Side-chain substitutions in a minibinder against a Desulfovibrio DUF4156 protein

The starting design is a helical minibinder of 94 residues, set against a DUF4156 domain-containing protein from Desulfovibrio.

Target sequence: MRNLILLVCCAWALSACGTKVGAPLEIRPNVYNVDIERTQALLNGAQMDAKRDAIKIANDFCAQKGKRANILTMETQPTPDGATASITFECAERQDGV

Starting binder sequence: SKEEKIEIIRKFIREIWDEYTESKKKGDKKILLKFLIEQRKKYEEKGEKEIAELIKEFIELIKDDLDDLTFDEFASLLQAFQIDLLDYLDKLPN

The two are predicted to dock like this:
């Protein structure tokens, strides 16, 4: 059952422009890490695209809790086939003016 | 000096969040984008090429997808940019 769910998730990531997303890992209370691997034919801008993907995924995760992603760290790396991104974030309440 | 760049970056970060707040109140993300474009030119003219390059990279990140970003996503991207600015400060020689 768990392996079938992971295979479906990988297939969806490949169908959505070759992005592989690791499940969010809670590394401290309310602090999560997500690793992204993006594959694309046009390598120019791949690190920017990976950063944007990571931000959207973090916010989708926090939106399930009615919250917004507060980004704590962000790293990207180029790869031969695209880029990776690793983010650490927390889910935070929206503030007036933020 | 490192102390001067710290004050420059702290002031810039405050200005960015002020402009984000104005953009959110008016529902117009182009307000912050125009501010960033002007700031890149200002820092380049002052000889702050590394800061100007960081601003340029962020503009490239958001300009083509501005309509597709929510304000929550935009705020998170700004936080990532703030991290980039602070990382620049940390890498400066003491």
């Amino acid at each position: 059952m768990r392996n079938l769910i992971l295979l479906v998730c990988c297939a969806w990531a490949l169908s959505a422009c070759g992005t592989k997303v690791g499940a969010p890992l809670e590394i401290r209370p309310n602090v999560y890490n997500v690793d992204i691997e993006r594959t694309q034919a046009l390598l120019n801008g791949a690190q920017m695209d990976a950063k944007r993907d990571a931000i959207k995924i973090a916010n989708d995760f926090c939106a399930q809790k009615g919250k917004r992603a507060n980004i704590l760290t962000m790293e990207t790396q180029p790869t031969p086939d695209g880029a990776t991104a690793s983010i650490t974030f927390e889910c935070a309440e929206r503030q007036d003016g933020v | 000096s490192k102390e001067e760049k710290i004050e420059i970056i702290r002031k810039f970060i405050r200005e960015i969040w002020d402009e984000y707040t104005e953009s959110k109140k008016k529902g117009d993300k182009k307000i912050l984008l125009k501010f960033l474009i002007e700031q890149r030119k200002k820092y380049e003219e002052k000889g702050e090429k590394e800061i100007a390059e960081l601003i340029k990279e962020f503009i490239e990140l958001i300009k083509d997808d501005l309509d597709d970003l929510t304000f929550d996503e935009f705020a998170s991207l700004l936080q990532a940019f703030q991290i980039d600015l602070l990382d620049y400060l940390d890498k400066l020689p003491n």

The binder's fourth helix lies across a target helix (K51, I55, K56, N59) and a neighboring strand (R68 to I71). Its third helix meets target M48 and R52, and its first reaches target G97 and V98 at the end of the chain. All structures here, and all verdicts on whether binding rises, falls or holds, come from computation rather than measurement. Each candidate is built on and compared with the best design so far, called the reference. Substitutions always refer to binder residues.

1. Binder E73, in helix 4, packs against target K56 and N59 and forms a salt bridge with K56, but also lies near the like-charged target D60. What does reversing its charge with E73→R do? The substitution is predicted to be very harmful, and the candidate has no reliable bound structure. Arginine might pair with D60, but it probably pays more for bringing a long, positive side chain up to K56.

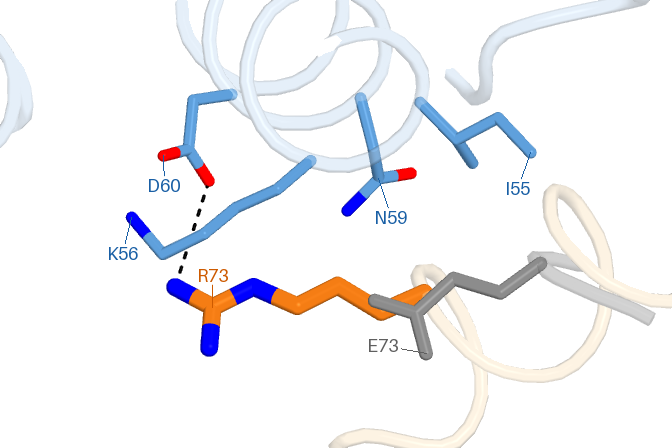
E73→R beside target I55, K56, N59 and D60, with the old side chain in gray, the new one in orange and target residues in blue. The close-ups each come from a single predicted structure, whose polar contacts are dashed; a bond that most other predictions lack is treated as absent in the text.

2. Further along helix 4, I83 only grazes target I71, L72 and T73. How does I83→K fare? Predicted affinity is lower, and the binder's placement becomes uncertain. A flexible, charged lysine may be a poor substitute for isoleucine beside this partly nonpolar stretch of strand.

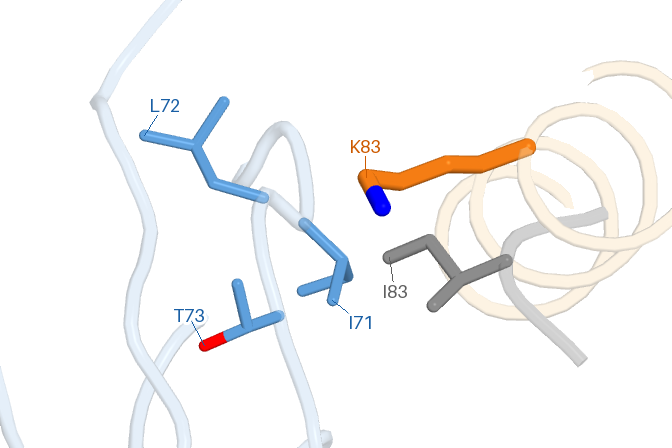
I83→K with target I71, L72 and T73.

3. Binder A75, also in helix 4, rests against target R68. What follows from A75→L? The change is predicted to be helpful, and this candidate becomes the reference. Leucine has the same partner, R68. Arginine offers a hydrocarbon stem below its charged tip, and the larger side chain plausibly covers more of it.

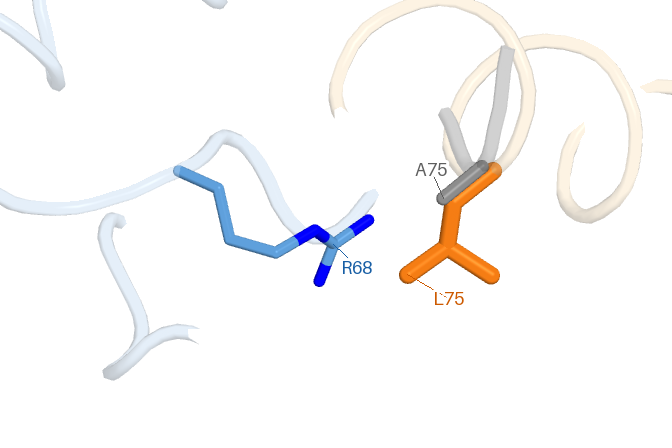
A75→L next to target R68.

4. In the reference, helix 4's Q79 hydrogen-bonds to target R68, N70 and the backbone of I71, while packing against N70 and I71. What is the effect of Q79→D? It is predicted to be strongly deleterious, with no dependable docking arrangement. Although a negative charge might seem to suit R68, aspartate is shorter and cannot donate hydrogen bonds, so it probably cannot reproduce glutamine's hold on the strand.

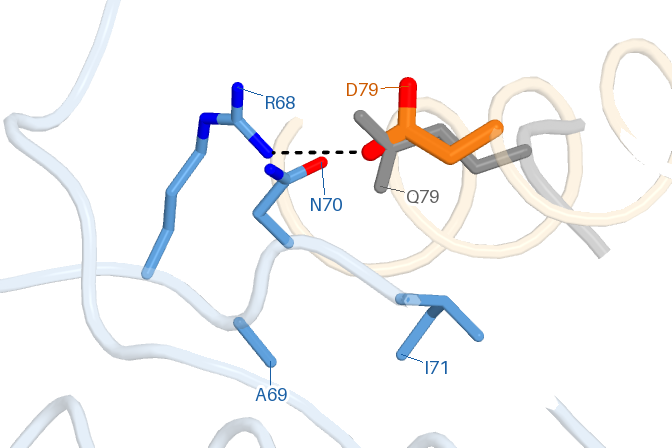
Q79→D with target R68, A69, N70 and I71.

5. Binder D65, in helix 3, lies against target R52 and forms a salt bridge with it. Does the extra methylene of D65→E matter? The substitution is predicted to be neutral, so the reference keeps aspartate. Glutamate still touches R52 but loses the salt bridge, which suggests that this pairing contributes little.

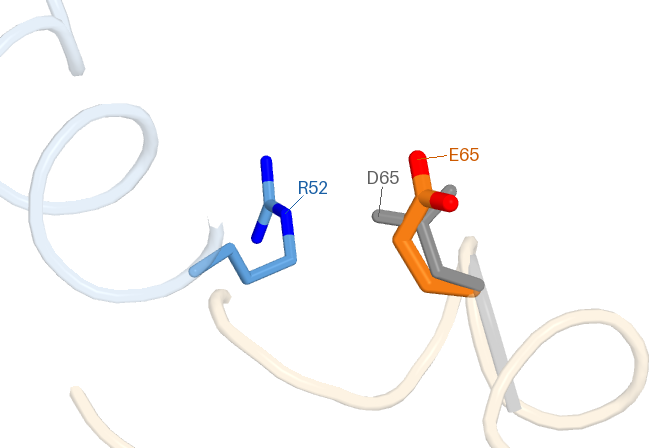
D65→E beside target R52.

6. A turn earlier, L61 nestles against target M48, K51 and R52, and its backbone hydrogen-bonds to R52. What happens with L61→F? Predicted affinity falls sharply, and no trustworthy complex emerges. The methionine and the stems of the basic residues offer a nonpolar surface, but a broad, rigid ring likely fits it less well than leucine does.

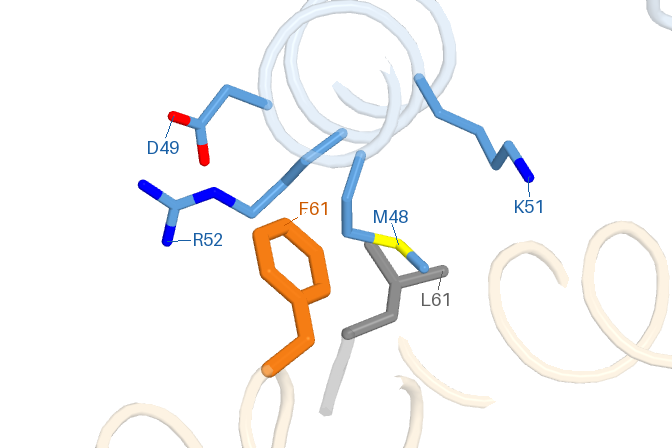
L61→F among target M48, D49, K51 and R52.

7. Binder D84, in helix 4, makes a salt bridge with target K51. How does D84→E compare? This candidate is predicted to bind less well. The bridge survives, but binder Q79 no longer packs against target I71. Keeping the charge pair with a longer side chain may nudge the helix away from its best position on the strand.

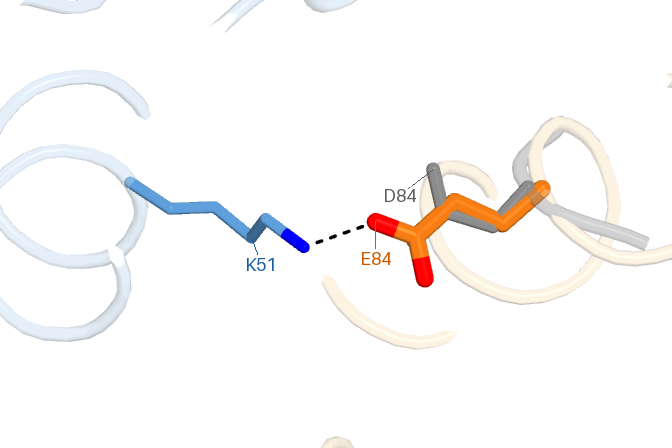
D84→E next to target K51.

8. In the current reference, binder I83 packs against target I71. What does an aromatic ring do here, in I83→F? The substitution is predicted to be very harmful. Phenylalanine touches both I71 and L72 of the target, but helix 3 loses packing between binder E60 and target M48, binder L61 and target K51, and binder D65 and target R52. The ring may shift the whole binder, so that a local gain costs contacts elsewhere.

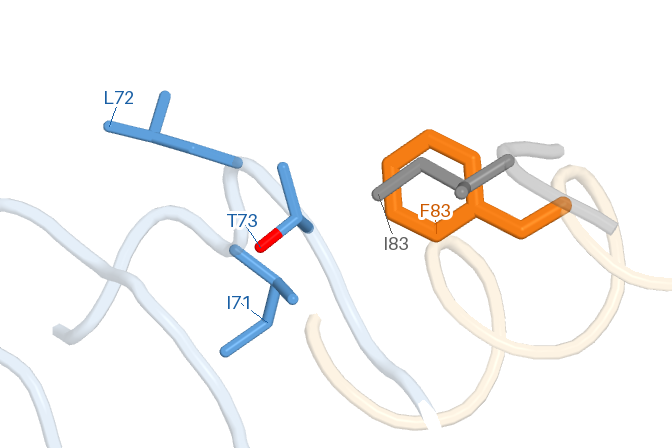
I83→F with target I71, L72 and T73.

9. Binder Q79 still hydrogen-bonds to target R68, N70 and the I71 backbone. How does Q79→F turn out? Predicted affinity is far lower, and the binder finds no well-defined position. Phenylalanine adds bulk and cannot make those hydrogen bonds. Together with the aspartate result, this points to a site that needs both glutamine's reach and its amide.

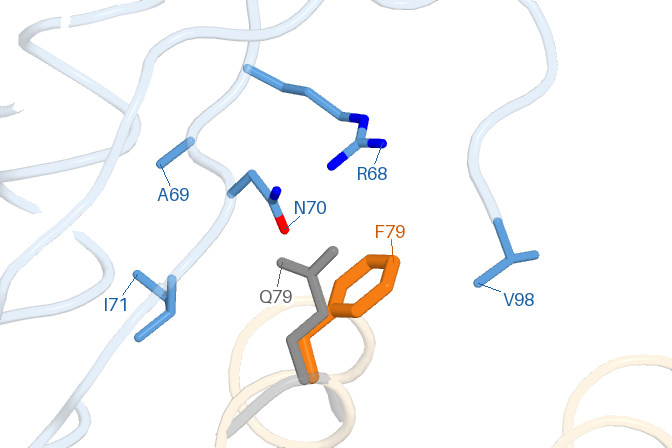
Q79→F with target R68, A69, N70, I71 and V98.

10. Binder E57, in helix 3, just brushes target M48. What comes of E57→V? The change is predicted to be deleterious. Valine does pack against M48, but binder L61 loses its packing with target K51, and binder Q79 and I83 lose theirs with target N70 and I71, respectively. Valine is less suited to helices than glutamate and may disturb how the binder sits.

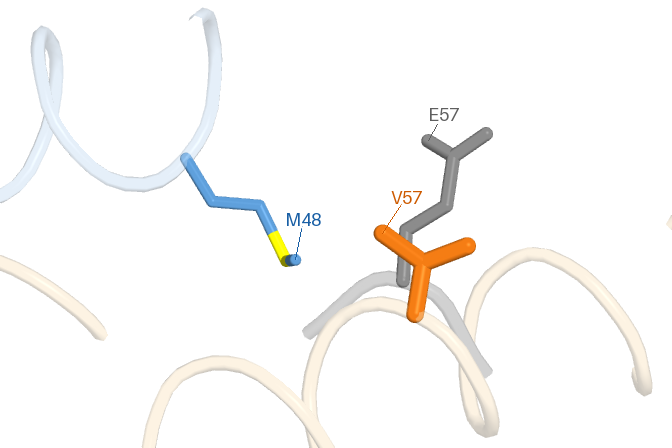
E57→V beside target M48.

11. Near the start of helix 4, D72 lies against target R68 and R94 and forms a salt bridge with R94. What is the result of D72→Y? A large drop in affinity is predicted, and the bound arrangement is left in doubt. Tyrosine can stack with arginine, but here it removes a negative charge from a basic site and is probably too bulky as well.

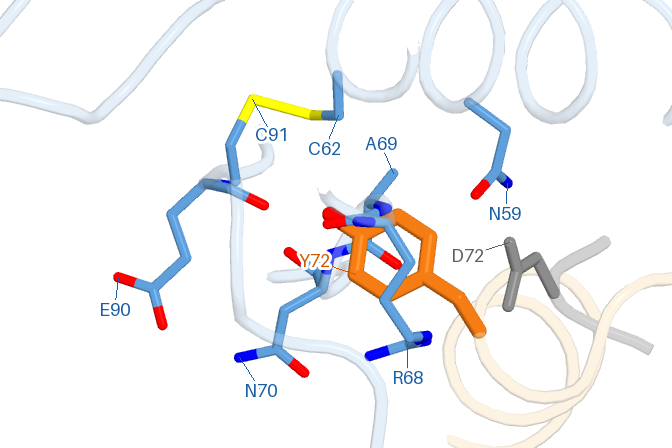
D72→Y, laid onto the earlier design's pose, with target N59, C62, R68, A69, N70, E90 and C91.

12. Binder A80, in the middle of helix 4, has no consistent contact with the target. What does A80→V change? It is predicted to be beneficial, and valine joins L75 in the new reference. It packs against target K51, I71 and M74. Binder E73 gains contact with target I55, while binder Q79 and I83 lose their packing on target I71. Valine seems to fill a small, largely nonpolar gap between the target's helix and strand.

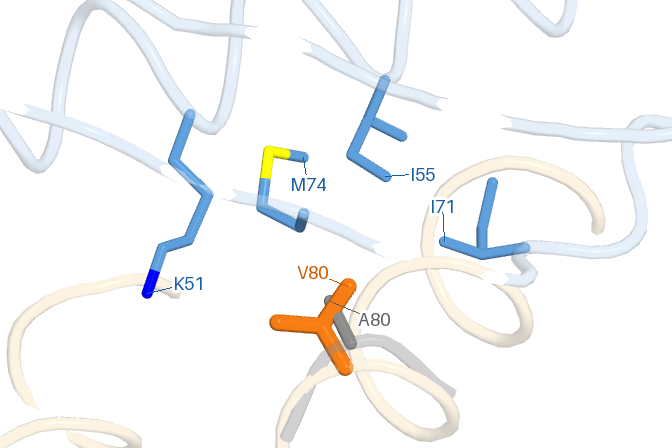
A80→V among target K51, I55, I71 and M74.

13. Toward the end of helix 4, K91 makes no lasting contact with the target. Does K91→R make a difference? The swap is predicted to be harmless but no improvement, and the reference stays. Arginine does not engage the target either, so little change is expected from exchanging one positive side chain for another.

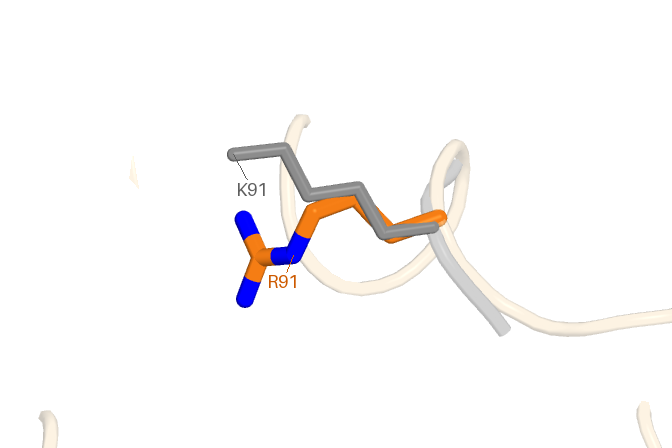
K91→R, with no target residue close enough to be drawn.

14. Binder L69, in the loop before helix 4, makes only glancing contact with target K56. How does L69→S do? Predicted affinity is much lower. Serine has no stable target contact; binder E73 loses target I55, while binder Q79 and V80 gain packing on target I71 and I55, respectively. These shifts do not explain so large a loss. Leucine may help support the binder's own fold.

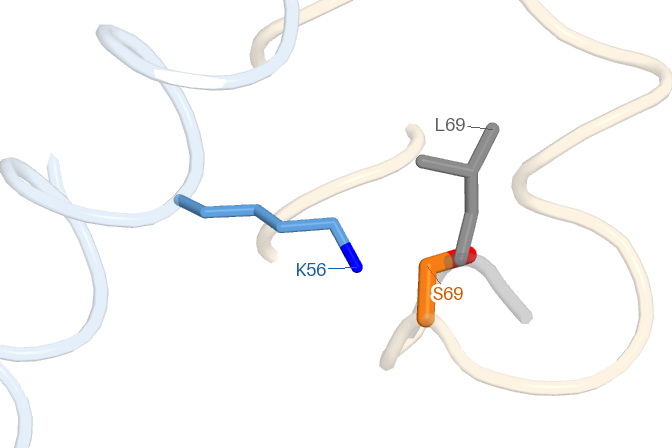
L69→S near target K56.

15. Binder V80 now sits against target K51, I71 and M74. What happens on making V80→R? The substitution is predicted to be severely harmful, leaving no convincing bound structure. A gap that suits valine better than alanine probably has no room for arginine, whose charge would also lie close to K51.

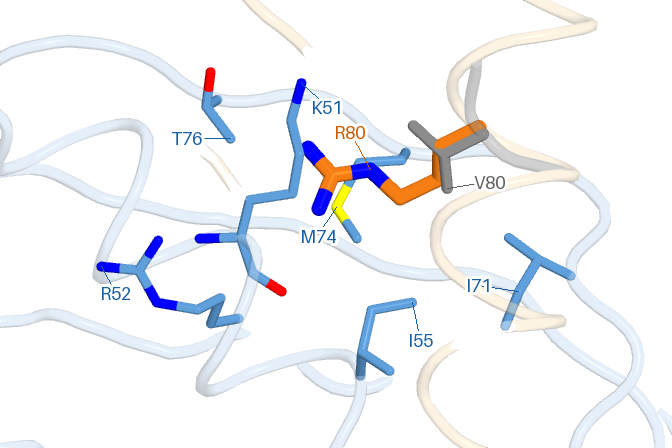
V80→R, laid onto the earlier design's pose, with target K51, R52, I55, I71, M74 and T76.

16. With V80 in place, binder I83 only skims target I71 and L72. What does removing a methylene, I83→V, do? The candidate is predicted to bind far more weakly, and its placement is unreliable. Such light contacts do not account for this. Since lysine, phenylalanine and valine all fare worse, isoleucine's exact shape may matter, either for seating the helix or for packing within the binder.

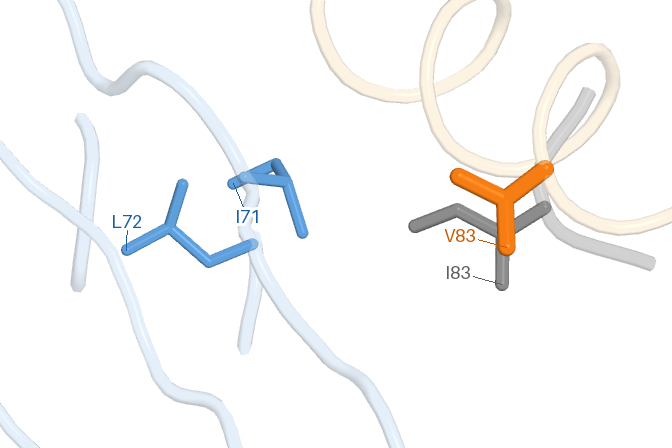
I83→V with target I71 and L72.

17. Binder L77, in helix 4, packs against target I55. What is the outcome of L77→Y? Predicted affinity is higher, and this candidate becomes the reference. Tyrosine keeps the I55 contact. Binder Y20 gains a hydrogen bond to target Q95, binder K24 packs against Q95, and the backbone of binder E60 hydrogen-bonds to target R52. Meanwhile, binder D65 and E73 lose their salt bridges to target R52 and K56, and E73 leaves target I55. The ring may seat the binder more favorably overall, though the contacts do not single out a cause.

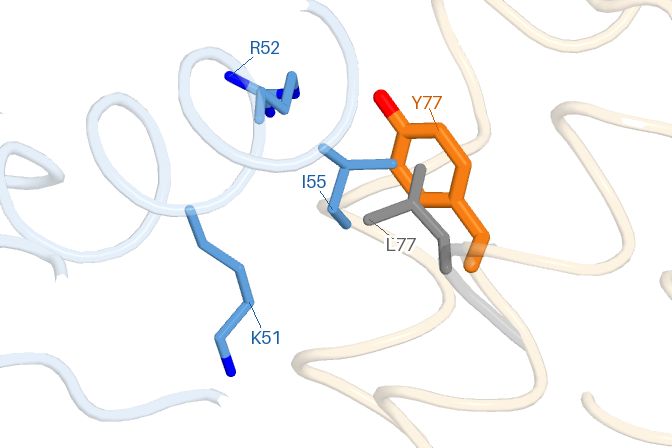
L77→Y with target K51, R52 and I55.

The best design carries A75→L/L77→Y/A80→V, all in helix 4. Its predicted affinity is far higher than that of the starting design, and its interface is modelled with confidence.

Final binder sequence: SKEEKIEIIRKFIREIWDEYTESKKKGDKKILLKFLIEQRKKYEEKGEKEIAELIKEFIELIKDDLDDLTFDEFLSYLQVFQIDLLDYLDKLPN

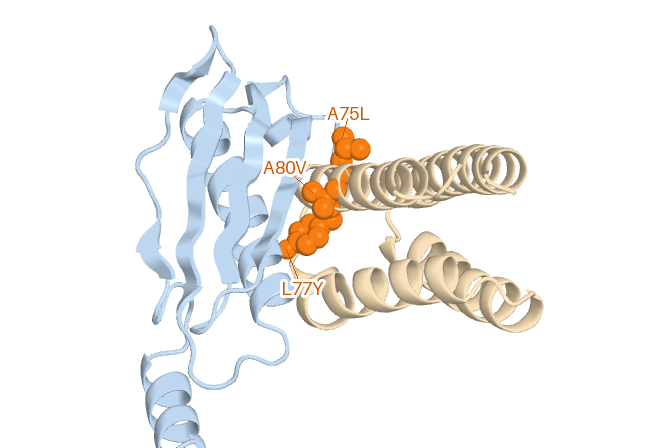
The whole final complex, with the target in pale blue, the binder in pale orange and side chains that differ from the start as orange spheres.

Against this target, the predictions favor a helix that lays well-fitted side chains across the target's helix and strand. Binder position 80 needs a compact nonpolar residue such as valine, among target K51, I55, I71 and M74. Leucine at binder position 75 suits target R68, and tyrosine at 77 suits target I55. Binder L61 is best kept against target M48, K51 and R52, as are I83 beside the strand and L69 in the binder's loop.

The favored polar anchors are binder Q79, bonded to target N70 and the I71 backbone, and the short acids D72 and D84, paired with target R94 and K51. Binder S76 also bonds to target N59 and the A69 backbone, and binder Y20 and K24 reach the target's tail, though none of these three was varied. The salt bridges from binder D65 and E73 appear dispensable.

The predictions argue against positive charge at binder positions 73, 80 and 83, aromatic rings at 61, 72, 79 and 83, shorter side chains at 69, 79 and 83, a longer acid at 84, and valine at 57. They also warn against judging a substitution by the contact it adds, since that gain can come with losses across the rest of the interface.